How does a small protein grip a surface where an exposed strand edge and a few greasy side chains sit among charged groups? It has to satisfy backbone hydrogen bonds, cover nonpolar atoms and compensate any charge that it pulls out of water. That is the problem this site on a META domain protein from Bacteroidales poses for a 73-residue minibinder. All the structures and binding effects described here are computed, and none has been measured.

Target sequence: MKKMNGMLAMACIAAMIACDSGKRVTAEKLIGRWKIVEVNGKAVKAERAFFKFVKEGNTLRLHGNAGCNLMNTETEFDAKQPSSLSFSEPRVTIMDCPDLETESKILDAFEKVTQVKPGQSEKQLHLADKNGKSMLTLEKAAP

Starting binder: QEDVEYYSEEDLDLSPEEGAKFLIEKGKKKRSIKMLEKVLRILKINAKLGWKRTQERLKVFEKLFKEYKKEVQ

A model of the two together, with the target as the first chain:
């Protein structure tokens, strides 16, 4: 028996604000540090790769590592079903390291992200393209 | 296996033109065509992502690198 008997509400237009919030990703859930564990649904070995979402004033910024290189960018986020998430052109360091091939795949997937969806657990998110295809899978990292 | 940093977090506020010049001067100080070829490869990979500032930096870098190569020939 499931320990969390969370009642998943079907689509509730009038009760969307009062619906069970387990269906959408909020800004509060997104904020924090996330390890990148899959690209295009395939596991990756990129120990340095992470995204950290930080609230700065009225905006949400991404600080991260795409595999070798540090990156940062502004985001546009709106809590919806699914929540929308897009990125301005990132500023990226230039470093040579063994993970550059994996970084290229991460950045290619990153460029296609337009939304964020819950993953299989509360500690997992999917960054998805306009069709809902998971481009990047994130798992919550220790602070 | 050792990481080599050409353009750090501190350099991210440079304009595309300033960044390209910075990278070329770094290679000139080290007298290293090899370094500049590695930087060029990384810039080309990133430019294919369609980032306008990155594409501009690559364009300026390629021009300056070609000029530098002629100077040392």
């Amino acid at each position: 028996m499931k320990k969390m008997n969370g009642m998943l509400a079907m689509a509730c237009i009038a009760a969307m604000i009062a619906c069970d919030s387990g269906k959408r990703v909020t800004a509060e859930k997104l904020i924090g540090r996330w390890k990148i564990v899959e690209v295009n649904g395939k596991a990756v070995k990129a120990e340095r790769a992470f995204f950290k979402f930080v609230k700065e004033g009225n905006t949400l910024r991404l600080h991260g590592n795409a595999g070798c290189n540090l990156m940062n960018t502004e985001t546009e986020f709106d809590a919806k079903q699914p929540s929308s998430l897009s990125f301005s052109e990132p500023r990226v360091t230039i470093m040579d390291c063994p993970d550059l091939e994996t970084e290229s795949k991460i950045l290619d997937a990153f460029e296609k992200v337009t939304q964020v969806k819950p993953g299989q657990s509360e500690k997992q998110l999917h960054l998805a393209d306009k069709n809902g295809k998971s481009m990047l899978t994130l798992e919550k990292a220790a602070p | 296996q050792e990481d080599v940093e050409y353009y750090s977090e501190e350099d991210l506020d440079l304009s595309p033109e300033e960044g390209a010049k910075f990278l070329i001067e770094k290679g000139k100080k080290k007298r290293s065509i090899k370094m500049l070829e590695k930087v060029l490869r990384i810039l080309k990979i990133n430019a294919k992502l369609g980032w306008k500032r990155t594409q501009e930096r690559l364009k300026v870098f390629e021009k300056l690198f070609k000029e530098y190569k002629k100077e040392v020939q």

At the outset, the binder's strand from Val4 to Tyr7 pairs with the target backbone at Ile94 and Asp96. Binder Leu49 and Trp51 lie against the target helix bearing Leu107, and the binder backbone from Lys52 to Thr54 hydrogen-bonds to target Glu89. Each variant is made from, and compared with, the best design so far, called the incumbent.

What happens on changing Leu23 to Ala? This leucine, in the binder's first helix, only grazes target Ile94.

Prediction: Binding weakens. Ala23 has no lasting contact with the target, although binder Tyr7 gains one with target Thr93. The leucine may matter mostly as packing that supports the binder's own fold.

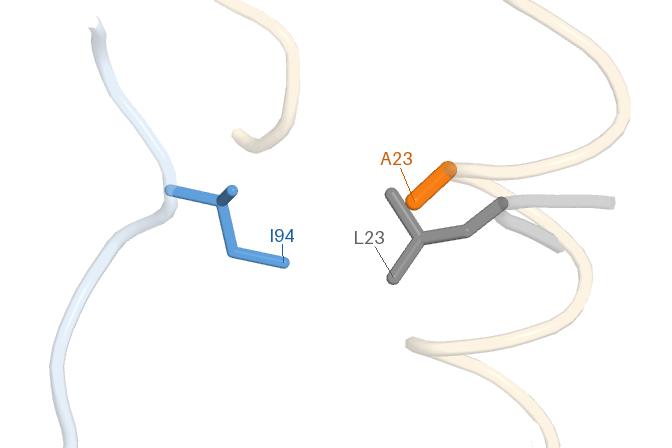
Leu23 to Ala near target Ile94, with the old side chain gray, the new one orange and the target's residues blue. These views use one predicted model apiece and draw its polar contacts as dashes; a bond that most other predictions lack is treated as absent in the text.

How does the binder respond to Glu9 to Trp together with Lys52 to Glu? Glu9, in a loop, rests on target Leu70, while Lys52, in the third helix, bonds to target Glu89 through its backbone.

Prediction: The loss is large. The model cannot place this binder with confidence, so there are no new contacts to interpret. A bulky ring at position 9 and an acid near target Glu89 are both possible causes.

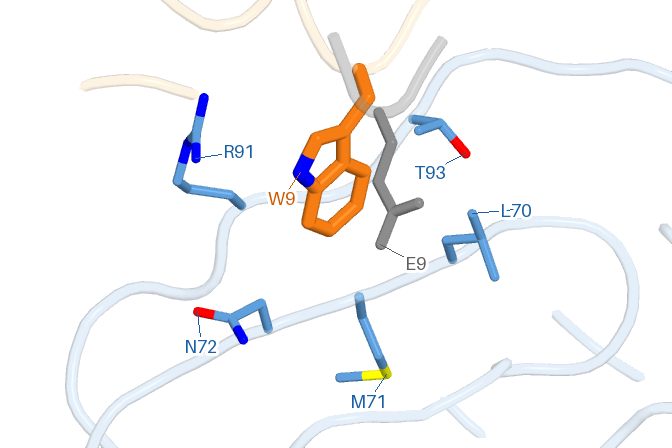
Glu9 to Trp, with target Leu70, Met71, Asn72, Arg91 and Thr93.

What about Leu12 to Gln with Lys38 to Leu? The binder's loop residue Leu12 covers target Arg91, Val92 and Thr93, and Lys38, in the second helix, brushes target Asp96.

Prediction: The modelled interface deteriorates sharply. Gln12 hydrogen-bonds to the backbone of target Val92 but leaves Thr93, and Leu38 lies against Asp96. Contacts shift elsewhere too, with binder Thr54 losing its bond to target Glu89. Losing nonpolar cover at 12 or a positive charge beside an acid at 38 could be responsible, but the pair cannot be separated.

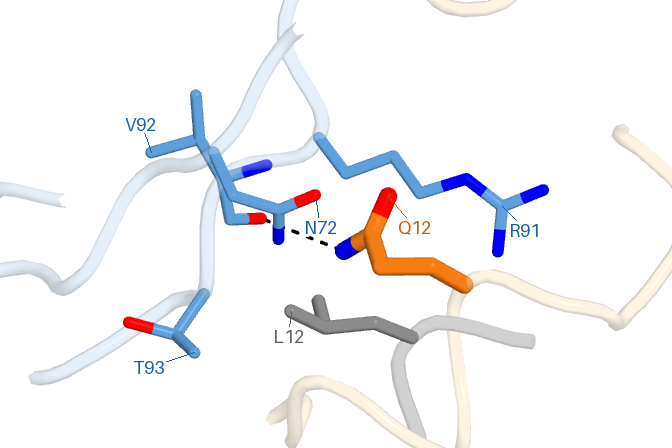
Leu12 to Gln, with target Asn72, Arg91, Val92 and Thr93.

Where do Glu5 to Ile and Arg57 to Glu lead? Glu5 lies on target Met95 from the binder's strand, and Arg57, in the third helix, makes marginal contact with target Ile94.

Prediction: Together they weaken binding. Ile5 still sits on Met95, and Glu57 makes no persistent target contact. These small differences explain little, though the charge reversal might be unwelcome at a site rich in acids.

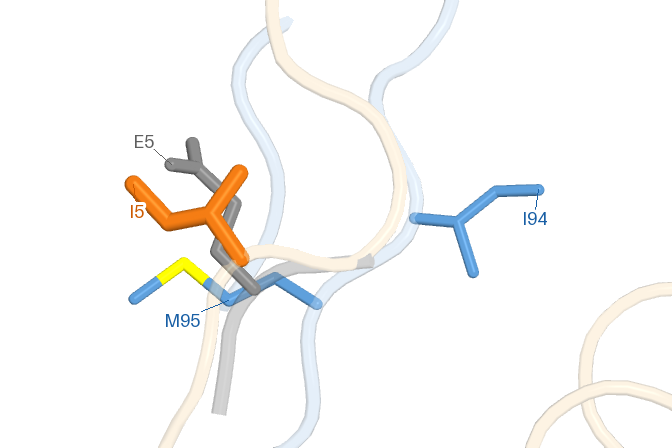
Glu5 to Ile, with target Ile94 and Met95.

What is the effect of Asp13 to Trp? The aspartate sits in a binder loop, just within reach of target Arg91.

Prediction: The change brings a loss. Trp13 does lie against Arg91, so more contact is not necessarily better. Perhaps the acid's attraction to the arginine, or its comfort in water, is worth more than the ring's packing.

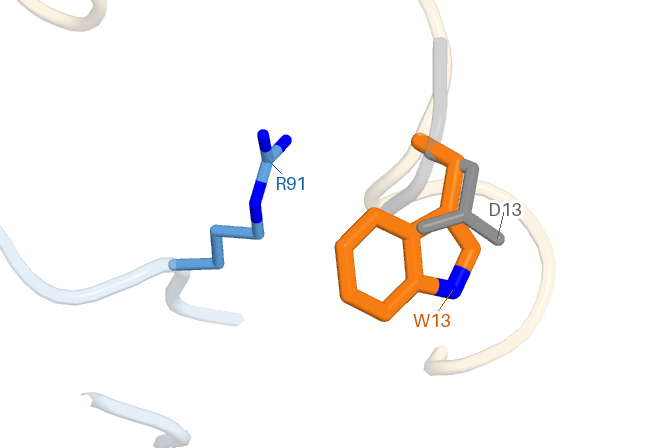
Asp13 to Trp beside target Arg91.

How do Glu9 to Leu and Leu12 to Ile fare together? In the incumbent, Glu9 meets target Leu70, and Leu12 spans target Arg91, Val92 and Thr93.

Prediction: Binding is essentially unchanged, and the incumbent stays. Leu9 touches Thr93 as well as Leu70, while Ile12 keeps the leucine's partners. The loop seems to tolerate midsized aliphatic side chains, unless the two effects cancel.

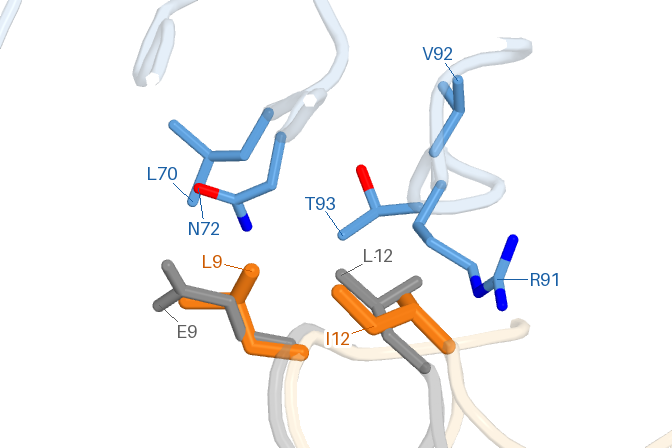
Leu12 to Ile and Glu9 to Leu, with target Leu70, Asn72, Arg91, Val92 and Thr93.

What does Lys52 to Glu do by itself? The lysine's contact with the target is its backbone hydrogen bond to Glu89.

Prediction: The modelled interface deteriorates. That bond survives, but neighboring binder Trp51 loses touch with target Val92. Repulsion between the new acid and Glu89 is a likely cause. The loss is smaller than when Glu9 to Trp came along, which suggests that Trp9 added to the earlier damage.

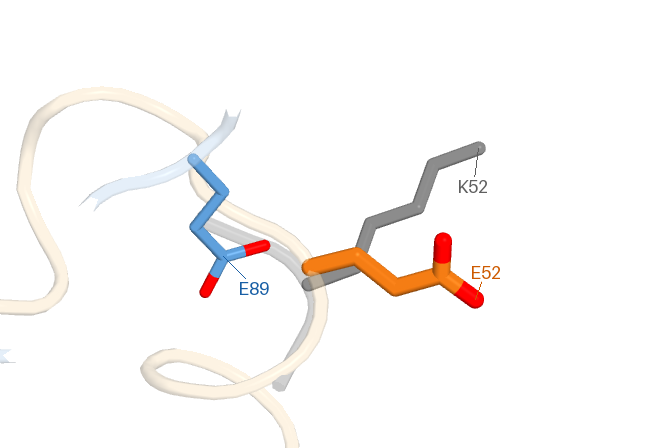
Lys52 to Glu beside target Glu89.

And Lys52 to Asp? This puts a shorter acid at the same position, whose backbone bonds to target Glu89.

Prediction: Binding weakens greatly. Asp52 loses the hydrogen bond and hardly reaches Glu89, while binder Trp51 trades target Val92 and Leu107 for Phe110. Aspartate holds its charge closer to the backbone than glutamate does, which may explain the greater disruption.

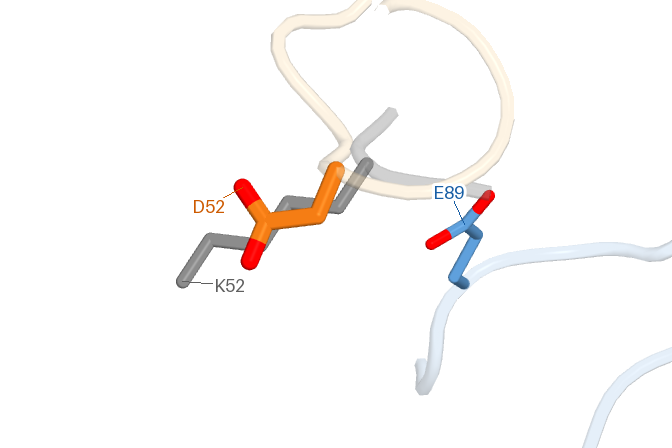
Lys52 to Asp beside target Glu89.

What follows from Leu49 to Arg? From the loop after the binder's second helix, the leucine leans on target Leu107, Asp108 and Glu111.

Prediction: Binding strengthens, and this variant becomes the incumbent. Arg49 keeps the contact with Leu107, forms a salt bridge with Asp108 and hydrogen-bonds to target Ser104. Arginine probably suits this mixed patch because its stem can cover the leucine while its charged tip satisfies the polar neighbors.

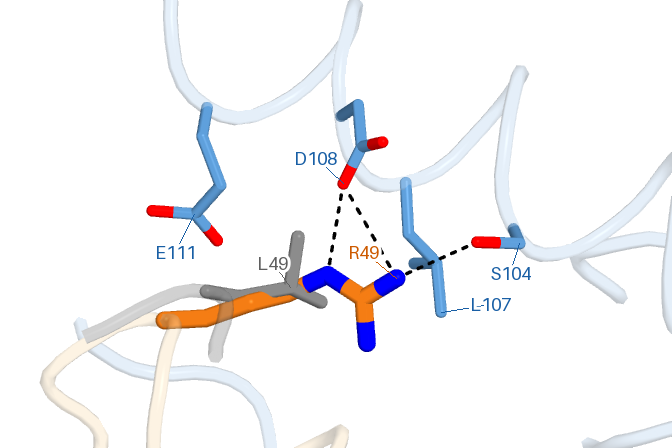
Leu49 to Arg, with target Ser104, Leu107, Asp108 and Glu111.

With Arg49 in place, what comes of Asp3 to Glu? Near the binder's N terminus, Asp3 forms a salt bridge with target Arg48 and touches target Cys97.

Prediction: The result is a gain, and Glu3 is carried forward. It keeps both contacts and adds target Met95 and Pro98. Binder Tyr6 also picks up target Asp96, while binder Glu5 lets go of Met95. The extra methylene plausibly allows more packing without sacrificing the charge pair.

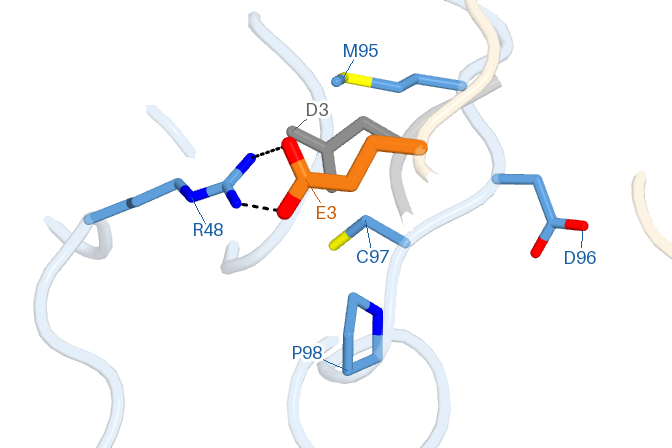
Asp3 to Glu, with target Arg48, Met95, Asp96, Cys97 and Pro98.

What about the next residue over, Glu2 to Arg? The glutamate makes only glancing contact with target Asp96.

Prediction: There is no appreciable difference, and Glu2 stays. Arg2 is just as loosely associated with Asp96. A complementary charge probably counts for little when the side chain remains mostly in water.

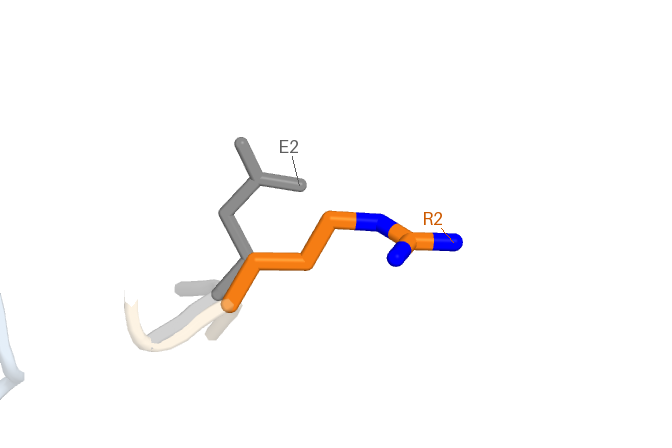
Glu2 to Arg, with no target residue close enough to be drawn.

How do Ile45 to Asp and Asn46 to Arg play out? Both sit in the binder's second helix, where Ile45 skims target Ser104 and Asn46 skims target Leu107.

Prediction: The modelled interface improves, and both changes join Glu3 and Arg49 in the incumbent. Asp45 hydrogen-bonds to Ser104. Arg46 forms a salt bridge with target Glu103, lies on Val92 and bonds to the target backbone at Val92 and Thr93. Nearby, binder Lys48 pairs with target Asp108 and the backbone of binder Gly50 bonds to target Glu111, while binder Trp51 gives up its Glu111 bond and Val92 contact. Turning marginal contacts into a polar network probably drives the gain, though neither change can be credited alone.

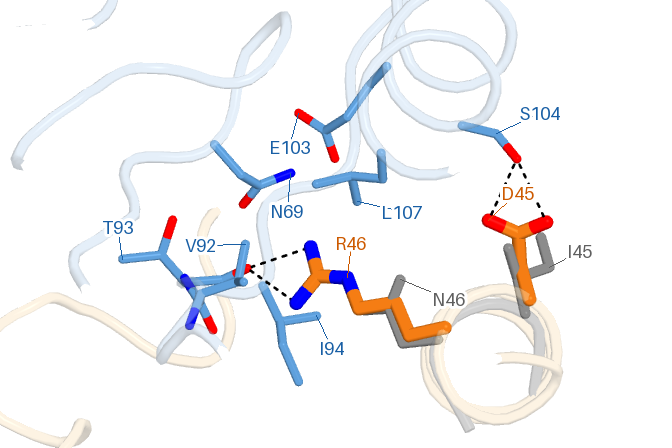
Asn46 to Arg and Ile45 to Asp, with target residues including Val92, Thr93, Glu103, Ser104 and Leu107.

What happens with Tyr7 to Asn? This binder strand residue pairs backbone to backbone with target Ile94 and also packs against it.

Prediction: Binding holds about level, so Tyr7 remains. Asn7 preserves both interactions and adds a hydrogen bond to the Ile94 backbone, while binder Arg46 loses its bond to target Val92. The strand pairing may matter more here than the aromatic ring.

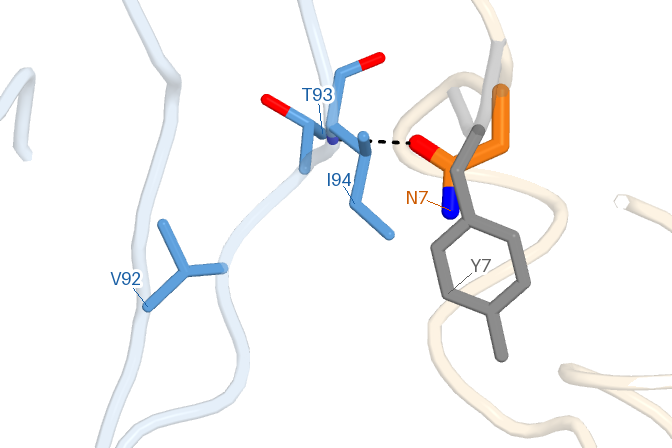
Tyr7 to Asn, with target Val92, Thr93 and Ile94.

What does Glu2 to Pro bring? The binder's glutamate still lies at the fringe of target Asp96.

Prediction: Neither a gain nor a loss emerges, and the incumbent stands. Pro2 has no stable target contact. Binder Glu3 picks up target Met95, and binder Gly50 drops its bond to target Glu111. With arginine and proline both tolerated, position 2 appears to contribute little.

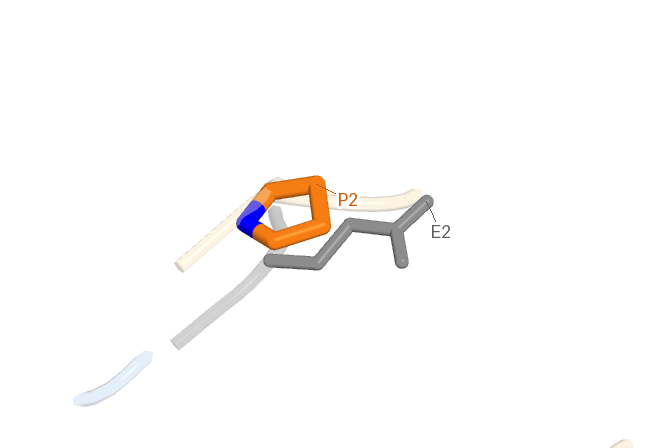
Glu2 to Pro, with no target residue near enough to be shown.

How does the interface take Trp51 to Tyr? In the incumbent, this loop tryptophan nestles against target Glu89, Pro90 and Leu107.

Prediction: The change weakens binding. Tyr51 keeps Glu89 and Pro90 but touches Glu111 in place of Leu107, and binder Gly50 loses its bond to Glu111. The smaller ring seems less able to span the gap between the target's loop and helix.

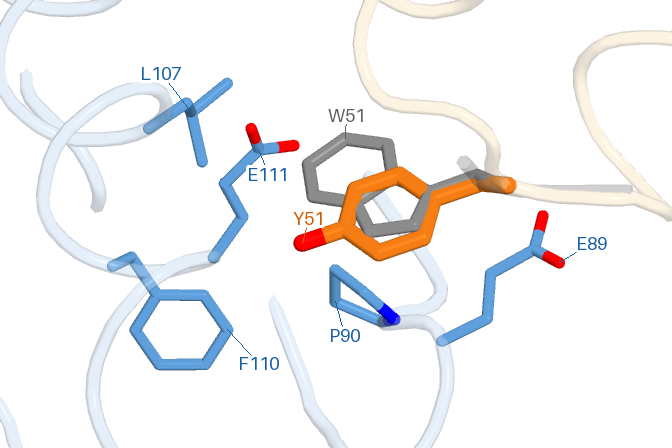
Trp51 to Tyr, with target Glu89, Pro90, Leu107, Phe110 and Glu111.

What is the effect of Leu23 to Val? The leucine in the binder's first helix has only slight contact with target Ile94.

Prediction: This variant shows a loss. Val23 falls out of contact with the target, and although binder Val39 now meets Ile94, binder Lys48 and Gly50 lose their links to target Asp108 and Glu111. As with alanine, a smaller side chain may leave the binder's helices less well supported.

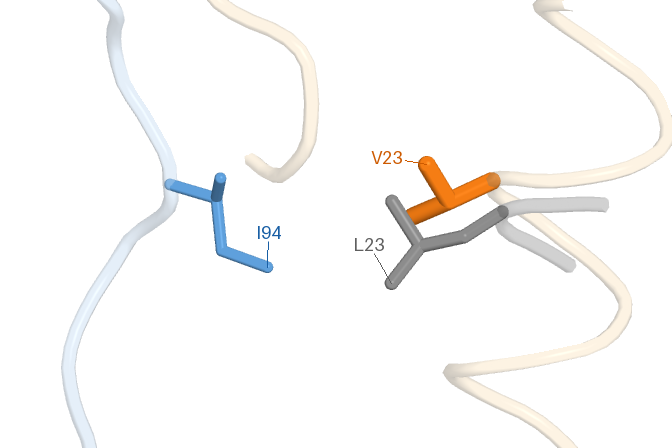
Leu23 to Val near target Ile94.

The best design overall carries Asp3 to Glu, Ile45 to Asp, Asn46 to Arg and Leu49 to Arg. It is predicted to bind much more strongly than the starting design, with a confidently modelled interface.

Final binder: QEEVEYYSEEDLDLSPEEGAKFLIEKGKKKRSIKMLEKVLRILKDRAKRGWKRTQERLKVFEKLFKEYKKEVQ

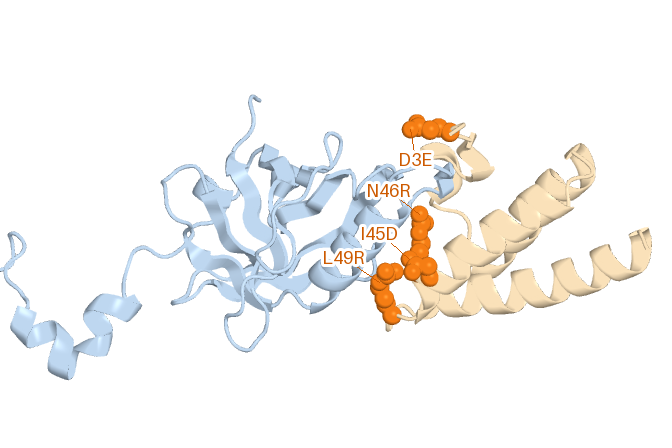
The whole final complex, with the target pale blue, the binder pale orange and the side chains that differ from the start as orange spheres.

For this target, the predictions favor a binder that pairs its strand at positions 4 to 7 with the target backbone at Ile94 and Asp96, then matches the surrounding charges with long side chains. That means glutamate at binder position 3 for target Arg48, and arginine at 49 for target Ser104, Leu107 and Asp108. Aspartate at 45 and arginine at 46 are favored as a pair, reaching target Ser104, Glu103 and the backbone of Val92 and Thr93.

The models also favor keeping the binder's nonpolar support: tryptophan at 51 between target Pro90 and Leu107, leucine or isoleucine at 12 over target Arg91 to Thr93, and leucine at 23. Binder Ile42 covers target Ile94 and Leu100 in both the starting and final designs, though it is never varied. Position 2 appears permissive, and position 7 accepts asparagine.

The predictions argue against an acid at binder position 52 beside target Glu89, against shrinking residue 23 or 51, and against tryptophan at 13 and possibly at 9.